# An antibody Fv against a YgjP-like metallopeptidase domain

The target, a bacterial YgjP-like metallopeptidase domain-containing protein: MAWALRLRVNPKIIRVQEMRRKWGSCSSSGIVTLALDLMEQDDSFQDYVIVHELLHLRFPTHGKMFKALMTAHVPGWRKHDINR

The starting Fv, heavy and light variable domains: VH: QVQLVESGGGVVQPGRSLRLSCAASGFTVSDNSMHWVRQAPGKGLEWVAVMRADGSKKDYVDSVKGRFTISRDNSKNTLYLQMNRLRAEDTAVYYCARARNLHGIVTADQGNGSLDVWGQGTTVTVSS VL: DIQMTQSPSSLSASVGDRVTITCRASQGINKNLGWYQQKPGKAPKRLIYAASRLLSGVPSRFSGSGSGTEFTLTISSVQPEDFVTYYCLQGYSVPLTFGGGTKVEIK

A model of the two together, with the target as the first chain:
């Protein structure tokens, strides 16, 4: 839960399971799910996905605050967002 | 390149000790769950021990509990297996292996049983 | 402890045959099952994780299926390099346990 602490968010559950067509998700109930296939990706992409989903615990849309926090914690994140 | 290299194997008499080393490159040992697996001559694979990424959780197969100690030196990026009171049945090739955690997500169960990187092994022979 | 029963212990096949290997867990392990290949004198190599996820670089003739207690590794058309030994590994709980292995031999 190192990212959850850094981002000051409080997920109810972080789980890793098989996902199709997605790298991660964040439910309105506070469940963050990360794809098993993410384990085979480089650390830069893993950070992008993890931070992206955790921030949705507080910022449901990709507004200005969401983007500012992405830039602060995952510099260069937008190149991954284009490919998502 | 991600690589594990074991060393420290040899031929020893029963009751003696050996310390195996597993030097890692291309990744950080303390970010991962690290395992020892052995294979007796002509036999299958047997899991021996794990040291989880949180550093405080270690587990062993029952046949080695109290005799073997898994440890690591983060400054050397190296995993160890201290093997005391060796027995003939400990004769095997010993492999170290990595179970990768998601970056920045550290849990006891994450990456536990999927061994994605293996060393080439070091041979321990215990004979009288 | 979770026991893994792998069958068969050996089998004979010709190049091009479909090969099926099974592992049965003594209790439910969800999808925490991996398949490993071991060539003589070499370290094992992971082929499949999470029961069915094929690693990049592993030939598409390999596939895995199953969940809970029963799991299958399939080689759709066996090639000369596939006549080696295969193991399953449950990663659900410690102690981790391997199946007994399956040696695939040329007929």
């Amino acid at each position: 839960m190192a990212w959850a602490l850094r981002l000051r968010v409080n997920p109810k559950i972080i789980r890793v399971q098989e996902m199709r067509r997605k790298w991660g998700s964040c439910s309105s109930s506070g469940i963050v799910t990360l794809a098993l296939d993410l384990m085979e990706q480089d650390d830069s992409f893993q950070d992008y996905v993890i931070v992206h989903e955790l921030l949705h615990l507080r910022f449901p849309t990709h507004g200005k605050m969401f983007k500012a926090l992405m830039t602060a914690h995952v510099p260069g994140w937008r190149k991954h967002d284009i490919n998502r | 390149q991600v690589q594990l290299v074991e060393s420290g194997g040899g031929v020893v008499q029963p009751g003696r000790s050996l310390r195996l080393s597993c030097a890692a490159s291309g990744f950080t040992v303390s970010d991962n769950s690290m395992h020892w697996v052995r294979q007796a001559p002509g036999k299958g694979l047997e899991w021996v021990a794990v040291m989880r990424a949180d550093g405080s959780k270690k587990d062993y197969v029952d046949s080695v509990k109290g005799r073997f100690t898994i440890s690591r030196d983060n400054s050397k990026n190296t995993l160890y297996l201290q093997m005391n009171r060796l027995r003939a049945e400990d004769t095997a090739v010993y492999y170290c292996a990595r179970a990768r955690n998601l970056h920045g997500i550290v849990t006891a169960d994450q990456g536990n049983g999927s061994l994605d990187v293996w060393g080439q092994g070091t041979t321990v022979t215990v004979s009288s | 402890d979770i026991q893994m029963t792998q069958s068969p212990s050996s089998l004979s096949a010709s190049v091009g045959d479909r090969v099926t290997i099974t592992c049965r867990a003594s209790q439910g392990i969800n999808k925490n099952l991996g398949w490993y290949q071991q060539k003589p004198g070499k370290a094992p190599k992971r082929l499949i994780y999470a029961a069915s996820r094929l690693l990049s670089g592993v030939p598409s003739r390999f596939s895995g299926s199953g969940s809970g207690t029963e799991f299958t590794l399939t080689i759709s058309s066996v090639q000369p390099e596939d006549f080696v030994t295969y193991y399953c590994l449950q990663g659900y709980s410690v102690p981790l346990t391997f199946g007994g292995g399956t040696k695939v031999e040329i007929k």

Numbering is sequential along each chain and follows no antibody scheme. Nothing here has been measured: the structures and the effects of mutations are all computed predictions.

The site combines a hydrophobic patch with many acidic side chains. In CDR-H3, heavy L102 lies against target L34, L38, M39 and Q46, and heavy I105 against target I50. Heavy R100 and H103 meet the helix carrying target D43 and D47, while heavy G104 contacts the target's N-terminus. Alongside, light K31, R46 and R53 form salt bridges to a patch made of target E18, D37 and E40.

Each mutant is built on, and compared with, the parent sequence, meaning the best design so far.

## CDR-H3 and the target's N-terminus

Heavy Q110→P leaves predicted affinity essentially unchanged. The glutamine only grazes target V16, and the proline makes no lasting contact, so this side chain seems to contribute little. The parent sequence keeps Q110.

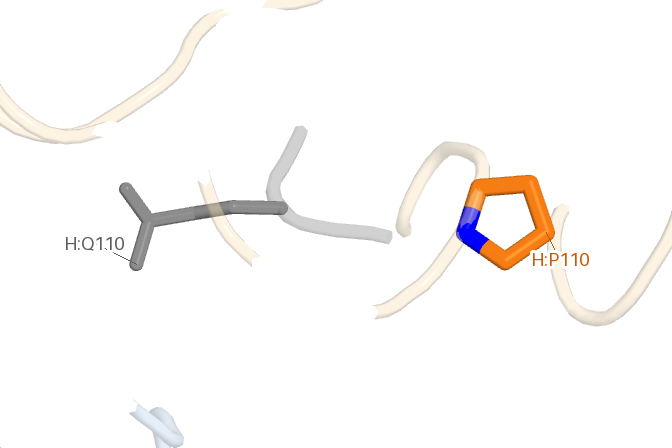
Heavy Q110→P, with the old binder laid onto the new pose, the old side chain gray and the new one orange; target residues, blue in other close-ups, are too distant to be drawn. These views use one predicted model apiece and draw its polar contacts as dashes; a bond that most other predictions lack is treated as absent in the text.

Heavy G104→S with heavy G111→N is predicted to weaken binding. In the parent sequence, the heavy G104 backbone hydrogen-bonds to the backbone of target A2 and W3, while heavy G111 just brushes target M39. The mutant cannot be placed reliably on the target, so there are no new contacts to read, and this pair alone cannot tell us which mutation matters. Neither is kept.

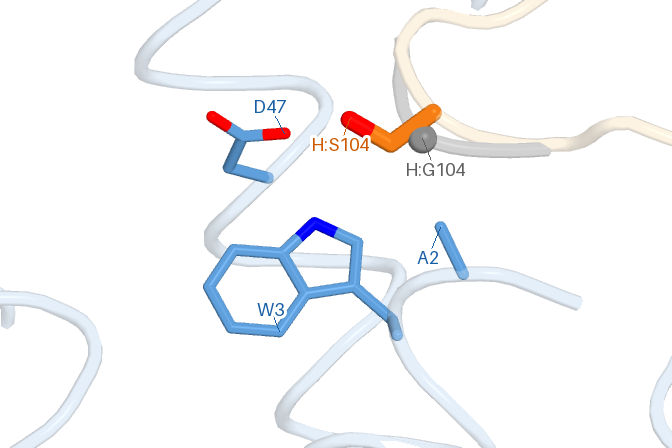
Heavy G104→S in the double mutant, with target A2, W3 and D47.

Heavy G104→S on its own gives a predicted loss. Again the binding mode is uncertain, and now the serine alone is responsible. Glycine lets two main chains approach closely and adopts conformations that are costly for other residues, and either property could underlie the pairing with target A2 and W3. The glycine stays.

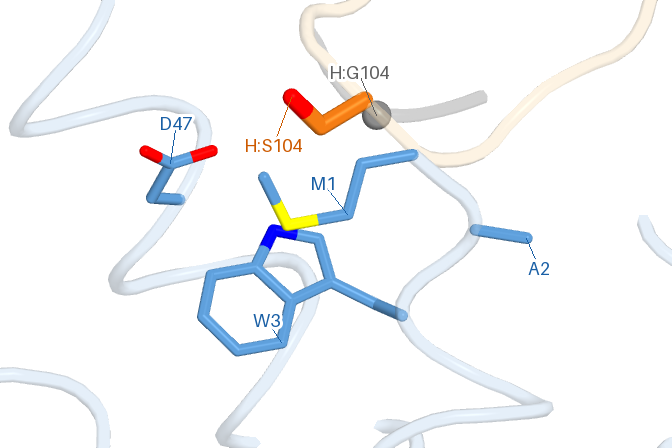
Heavy G104→S alone, with target M1, A2, W3 and D47.

## The acidic helix and the patch facing CDR-L2

With heavy H103→Y, light Y49→H and light R53→H, predicted affinity decreases. Heavy H103 normally lies along target D43, Q46 and D47, hydrogen-bonding to D47 and, through its backbone, to Q46. Light Y49, a framework residue, rests on target E40, and light R53 pairs with target E18 and D37. Both acidic regions are thus disturbed at once. No dependable complex emerges to separate the effects, and all three mutations are dropped.

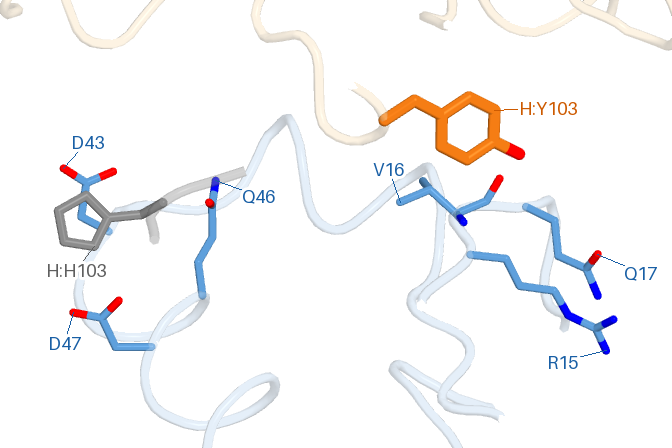
Heavy H103→Y, with the mutant laid onto the earlier pose beside target R15, V16, Q17, D43, Q46 and D47.

The combination of heavy H103→R, heavy Q110→K and light S52→N is predicted to impair binding. Of the residues replaced, only heavy H103 is well engaged; heavy Q110 skims target V16, and light S52 has no regular partner. Extra positive charge might seem suited to an acidic surface, but the mutant has no well-defined position on the target, leaving the loss unexplained. The parent sequence stands.

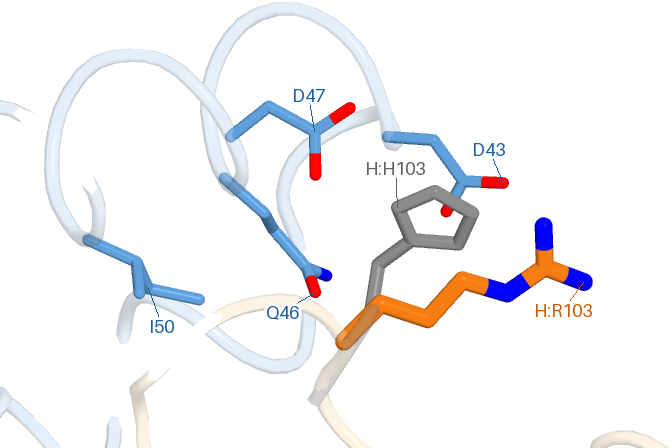
Heavy H103→R, with the triple mutant laid onto the earlier pose beside target D43, Q46, D47 and I50.

Heavy G113→T with light R53→Y is predicted to improve binding. The tyrosine gives up the arginine's salt bridges to target E18 and D37, lying against both residues and hydrogen-bonding to E18. Light Y49 now reaches target D37 too, while heavy L102 loses touch with target Q46.

Heavy 113 makes no persistent contact as either residue. That makes the aromatic ring the likelier cause, although the threonine could act by shaping CDR-H3. Both mutations enter the parent sequence.

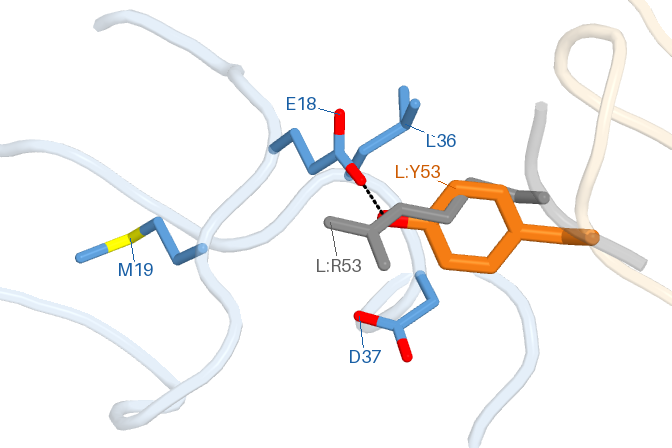
Light R53→Y, with target E18, M19, L36 and D37.

## CDR-H3 between strand and helix

Heavy A108→T brings a predicted gain. Where the alanine has no stable contact, the threonine sits against I14 and V16 on a target strand. Its neighbour, heavy D109, also engages, touching target I13 and R15 and pairing backbone to backbone with I14. Beta-branched residues favor extended conformations, so threonine may help this part of the loop lie along the strand. It is carried forward.

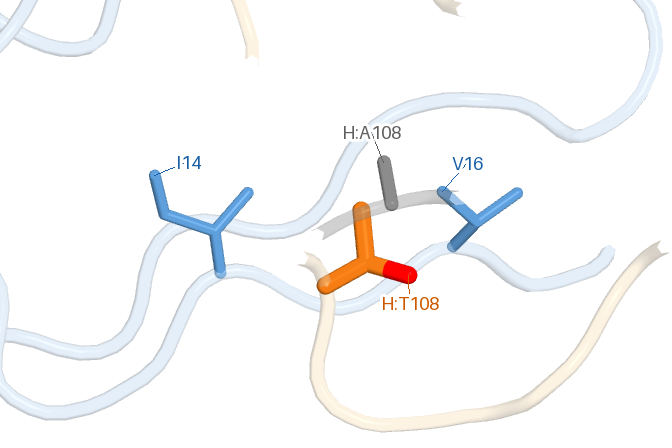
Heavy A108→T, with target I14 and V16.

When heavy H103→R is made alone, predicted affinity decreases sharply. The histidine's contacts with target D43, Q46 and D47 give way to a complex too uncertain to interpret. The loss belongs to the arginine in this background, though the contacts offer no reason for it. The parent sequence retains histidine.

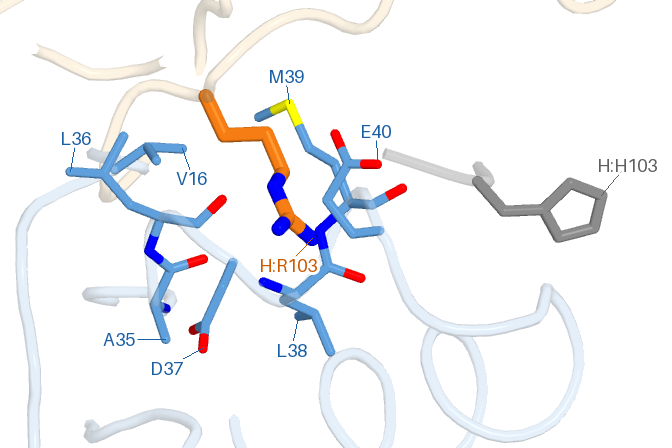
Heavy H103→R, with the mutant laid onto the earlier pose and target V16, A35, L36, D37, L38, M39 and E40 drawn.

Together, heavy I105→V, heavy T107→V and light N32→I are predicted to strengthen binding. Heavy V105 keeps the isoleucine's contacts with target I14 and I50. Heavy V107 leans on target R15, whereas the threonine only grazes I14. Light I32 lightly meets target V16 and L36, where the asparagine has no consistent contact.

Along the strand, heavy T108 shifts its packing from target I14 to I13, and now hydrogen-bonds to the I14 backbone through both its main chain and its hydroxyl. Meanwhile, heavy R100 loses a hydrogen bond to the target M39 backbone, and heavy L102 its contact with target L34. Better strand pairing plausibly outweighs these costs, but no one mutation can take the credit. All three are kept.

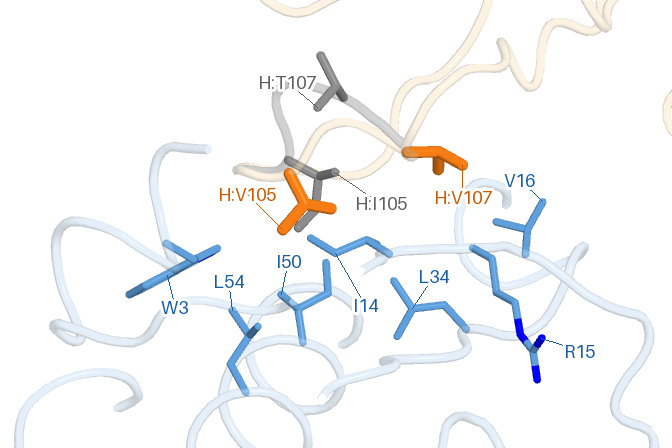
Heavy I105→V and T107→V, with target W3, I14, R15, V16, L34, I50 and L54.

Heavy T108→V is predicted to impair binding. Valine has nearly the shape of threonine, and it preserves the contact with target I13 and the main-chain pairing with I14. It lacks the hydroxyl, however, so the side-chain hydrogen bond to the I14 backbone disappears, which probably contributes to the loss. Elsewhere, heavy V107 gains contact with target I14 and V16, but heavy H103 loses its packing against target D47, and light N30 its hydrogen bond to the target V16 backbone. Threonine stays.

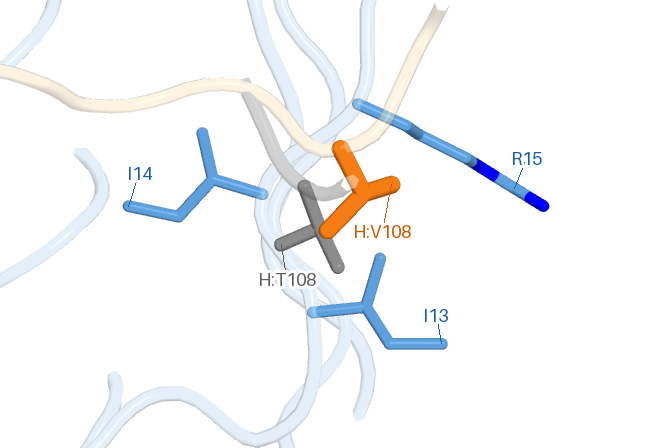
Heavy T108→V, with target I13, I14 and R15.

## The light-chain rim and heavy 102 to 104

Light K31→H with light Y49→S produces a large predicted loss. Light H31 still touches target E18 and L36, but a hydrogen bond replaces the lysine's salt bridge to E18. Light S49 hydrogen-bonds to target E40 without the tyrosine's packing against D37 and E40. The link from light N30 to target V16 and the packing of heavy H103 against target D47 also go.

There are compensations: light Y53 reaches target E40, heavy R100 regains the target M39 backbone, and heavy D116 is no longer near the like charge of target E40. Losing both a positive charge and an aromatic surface apparently costs more, though their shares cannot be separated. Neither mutation is retained.

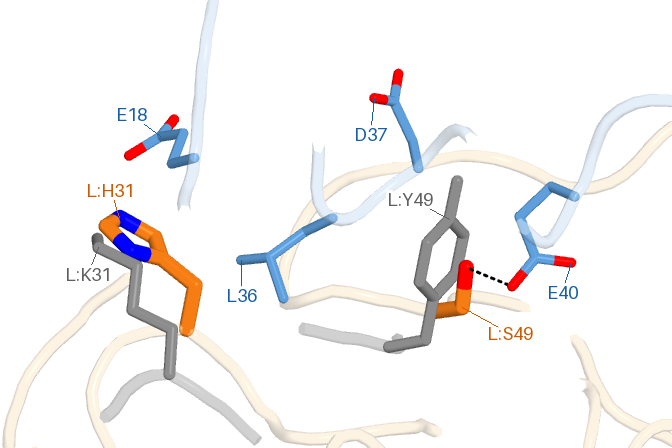
Light K31→H and Y49→S, with target E18, L36, D37 and E40.

With heavy A53→N, heavy H103→R and light L55→Q, predicted affinity increases. The arginine lies along target D43, Q46 and D47 as the histidine does, keeps the backbone hydrogen bond to Q46, and adds salt bridges to D43 and D47. Heavy V107 also picks up target V16. Heavy 53, in CDR-H2, and light 55, in CDR-L2, have no sustained target contact before or after.

This is the same arginine that gives a large predicted loss in an earlier parent sequence, so its effect depends on context. The intervening changes along the strand may position the loop to accept it, or its companion mutations may help indirectly. All three join the parent sequence.

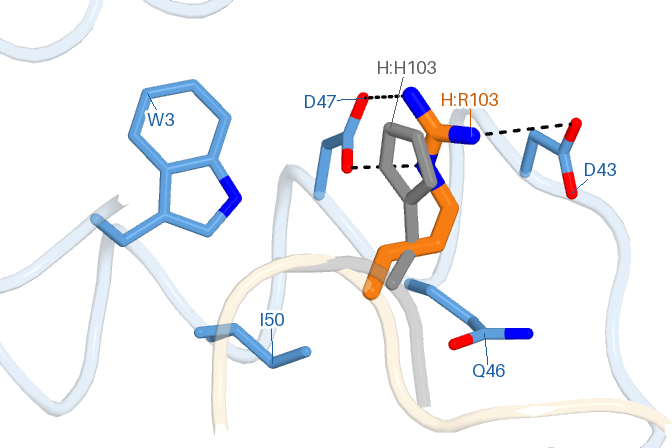
Heavy H103→R, with target W3, D43, Q46, D47 and I50.

Heavy G104→P, light I32→T and light Y49→L are predicted to weaken binding greatly. In the parent sequence, heavy G104 pairs with the backbone of target M1, A2 and W3, light I32 brushes target V16 and L36, and light Y49 covers target D37 and E40. The mutant has no trustworthy placement. Proline is a natural suspect, since it lacks a backbone NH and restricts a position where even serine is unfavorable, but the light mutations may contribute. The set is discarded.

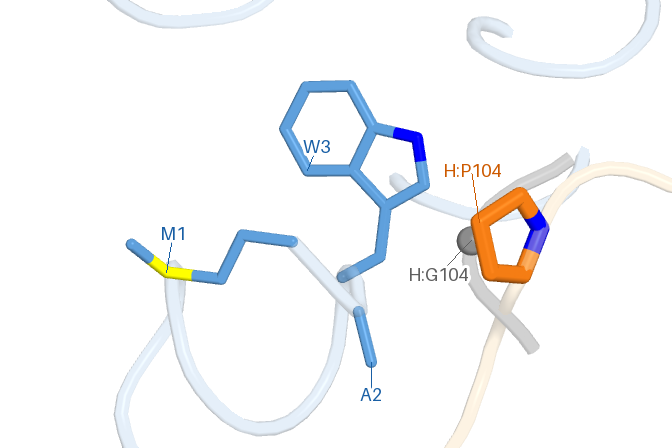
Heavy G104→P, with target M1, A2 and W3.

For heavy L102→I, heavy T108→S and light K31→E, the result is a large predicted loss. Heavy I102 keeps target L38 and M39 but trades L34 for I50. Heavy S108 retains the hydrogen bonds to target I14 and loses the packing against I13. Light E31 no longer touches target L36, and puts a negative charge beside target E18 in place of a salt bridge. Heavy R103 also loses its packing against target D47, and light N30 its bond to target V16. Charge repulsion is the most obvious explanation, although it is not tested alone. None of these is kept.

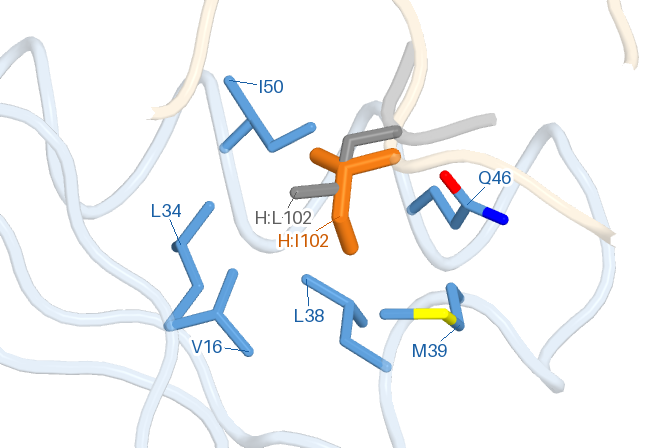
Heavy L102→I, with target V16, L34, L38, M39, Q46 and I50.

Heavy R103→M is predicted to impair binding severely. Methionine is long and flexible but cannot make the arginine's salt bridges to target D43 and D47, and the mutant's binding mode is unresolved. Length alone seems insufficient beside these carboxylates, where both histidine and arginine can make polar contacts. Arginine remains.

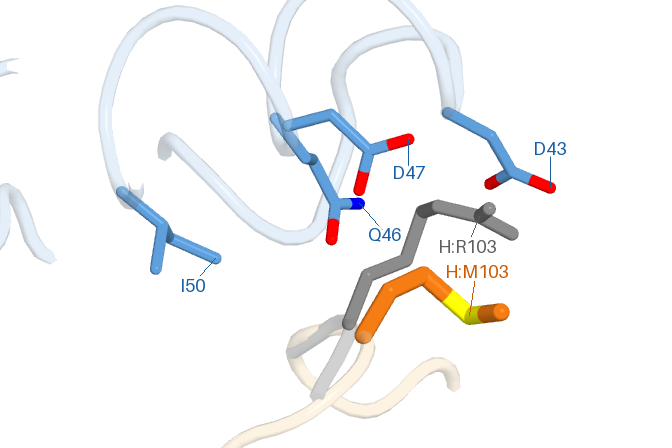
Heavy R103→M, with the mutant laid onto the earlier pose beside target D43, Q46, D47 and I50.

## The interface as a whole

The best design overall: VH: QVQLVESGGGVVQPGRSLRLSCAASGFTVSDNSMHWVRQAPGKGLEWVAVMRNDGSKKDYVDSVKGRFTISRDNSKNTLYLQMNRLRAEDTAVYYCARARNLRGVVVTDQGNTSLDVWGQGTTVTVSS VL: DIQMTQSPSSLSASVGDRVTITCRASQGINKILGWYQQKPGKAPKRLIYAASYLQSGVPSRFSGSGSGTEFTLTISSVQPEDFVTYYCLQGYSVPLTFGGGTKVEIK

It carries heavy A53→N, H103→R, I105→V, T107→V, A108→T and G113→T, with light N32→I, R53→Y and L55→Q. Its interface is modelled with confidence, and the predicted gain over the starting Fv is large.

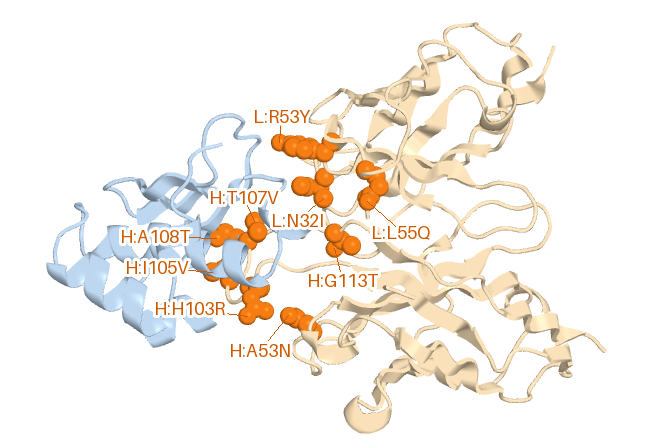
The whole final complex, with the target pale blue, the binder pale orange and the side chains that differ from the start as orange spheres.

The predictions favor a CDR-H3 that engages the target's backbone as well as its side chains. That means glycine at heavy 104 against the target's N-terminus, and threonine at heavy 108, offering both packing and a hydroxyl to the strand at target I13 and I14. Aliphatic residues at heavy 102, 105 and 107 cover the hydrophobic patch and the adjoining strand.

Around the acidic residues, they favor a mixture of positive charges and aromatic rings. Heavy R100 and R103 face the acidic helix, light K31 pairs with target E18, and light R46 with target E40. Tyrosines at light 49 and 53 lie over target L36, D37 and E40, although the light-chain preferences rest on combined mutations.

They disfavor serine or proline at heavy 104, valine at heavy 108 and methionine at heavy 103, and probably an acid at light 31 or loss of the tyrosine at light 49. Matching the target's charge is not enough by itself: arginine at heavy 103 is favored in only one of the backgrounds tried, so it needs to be judged together with the rest of the Fv.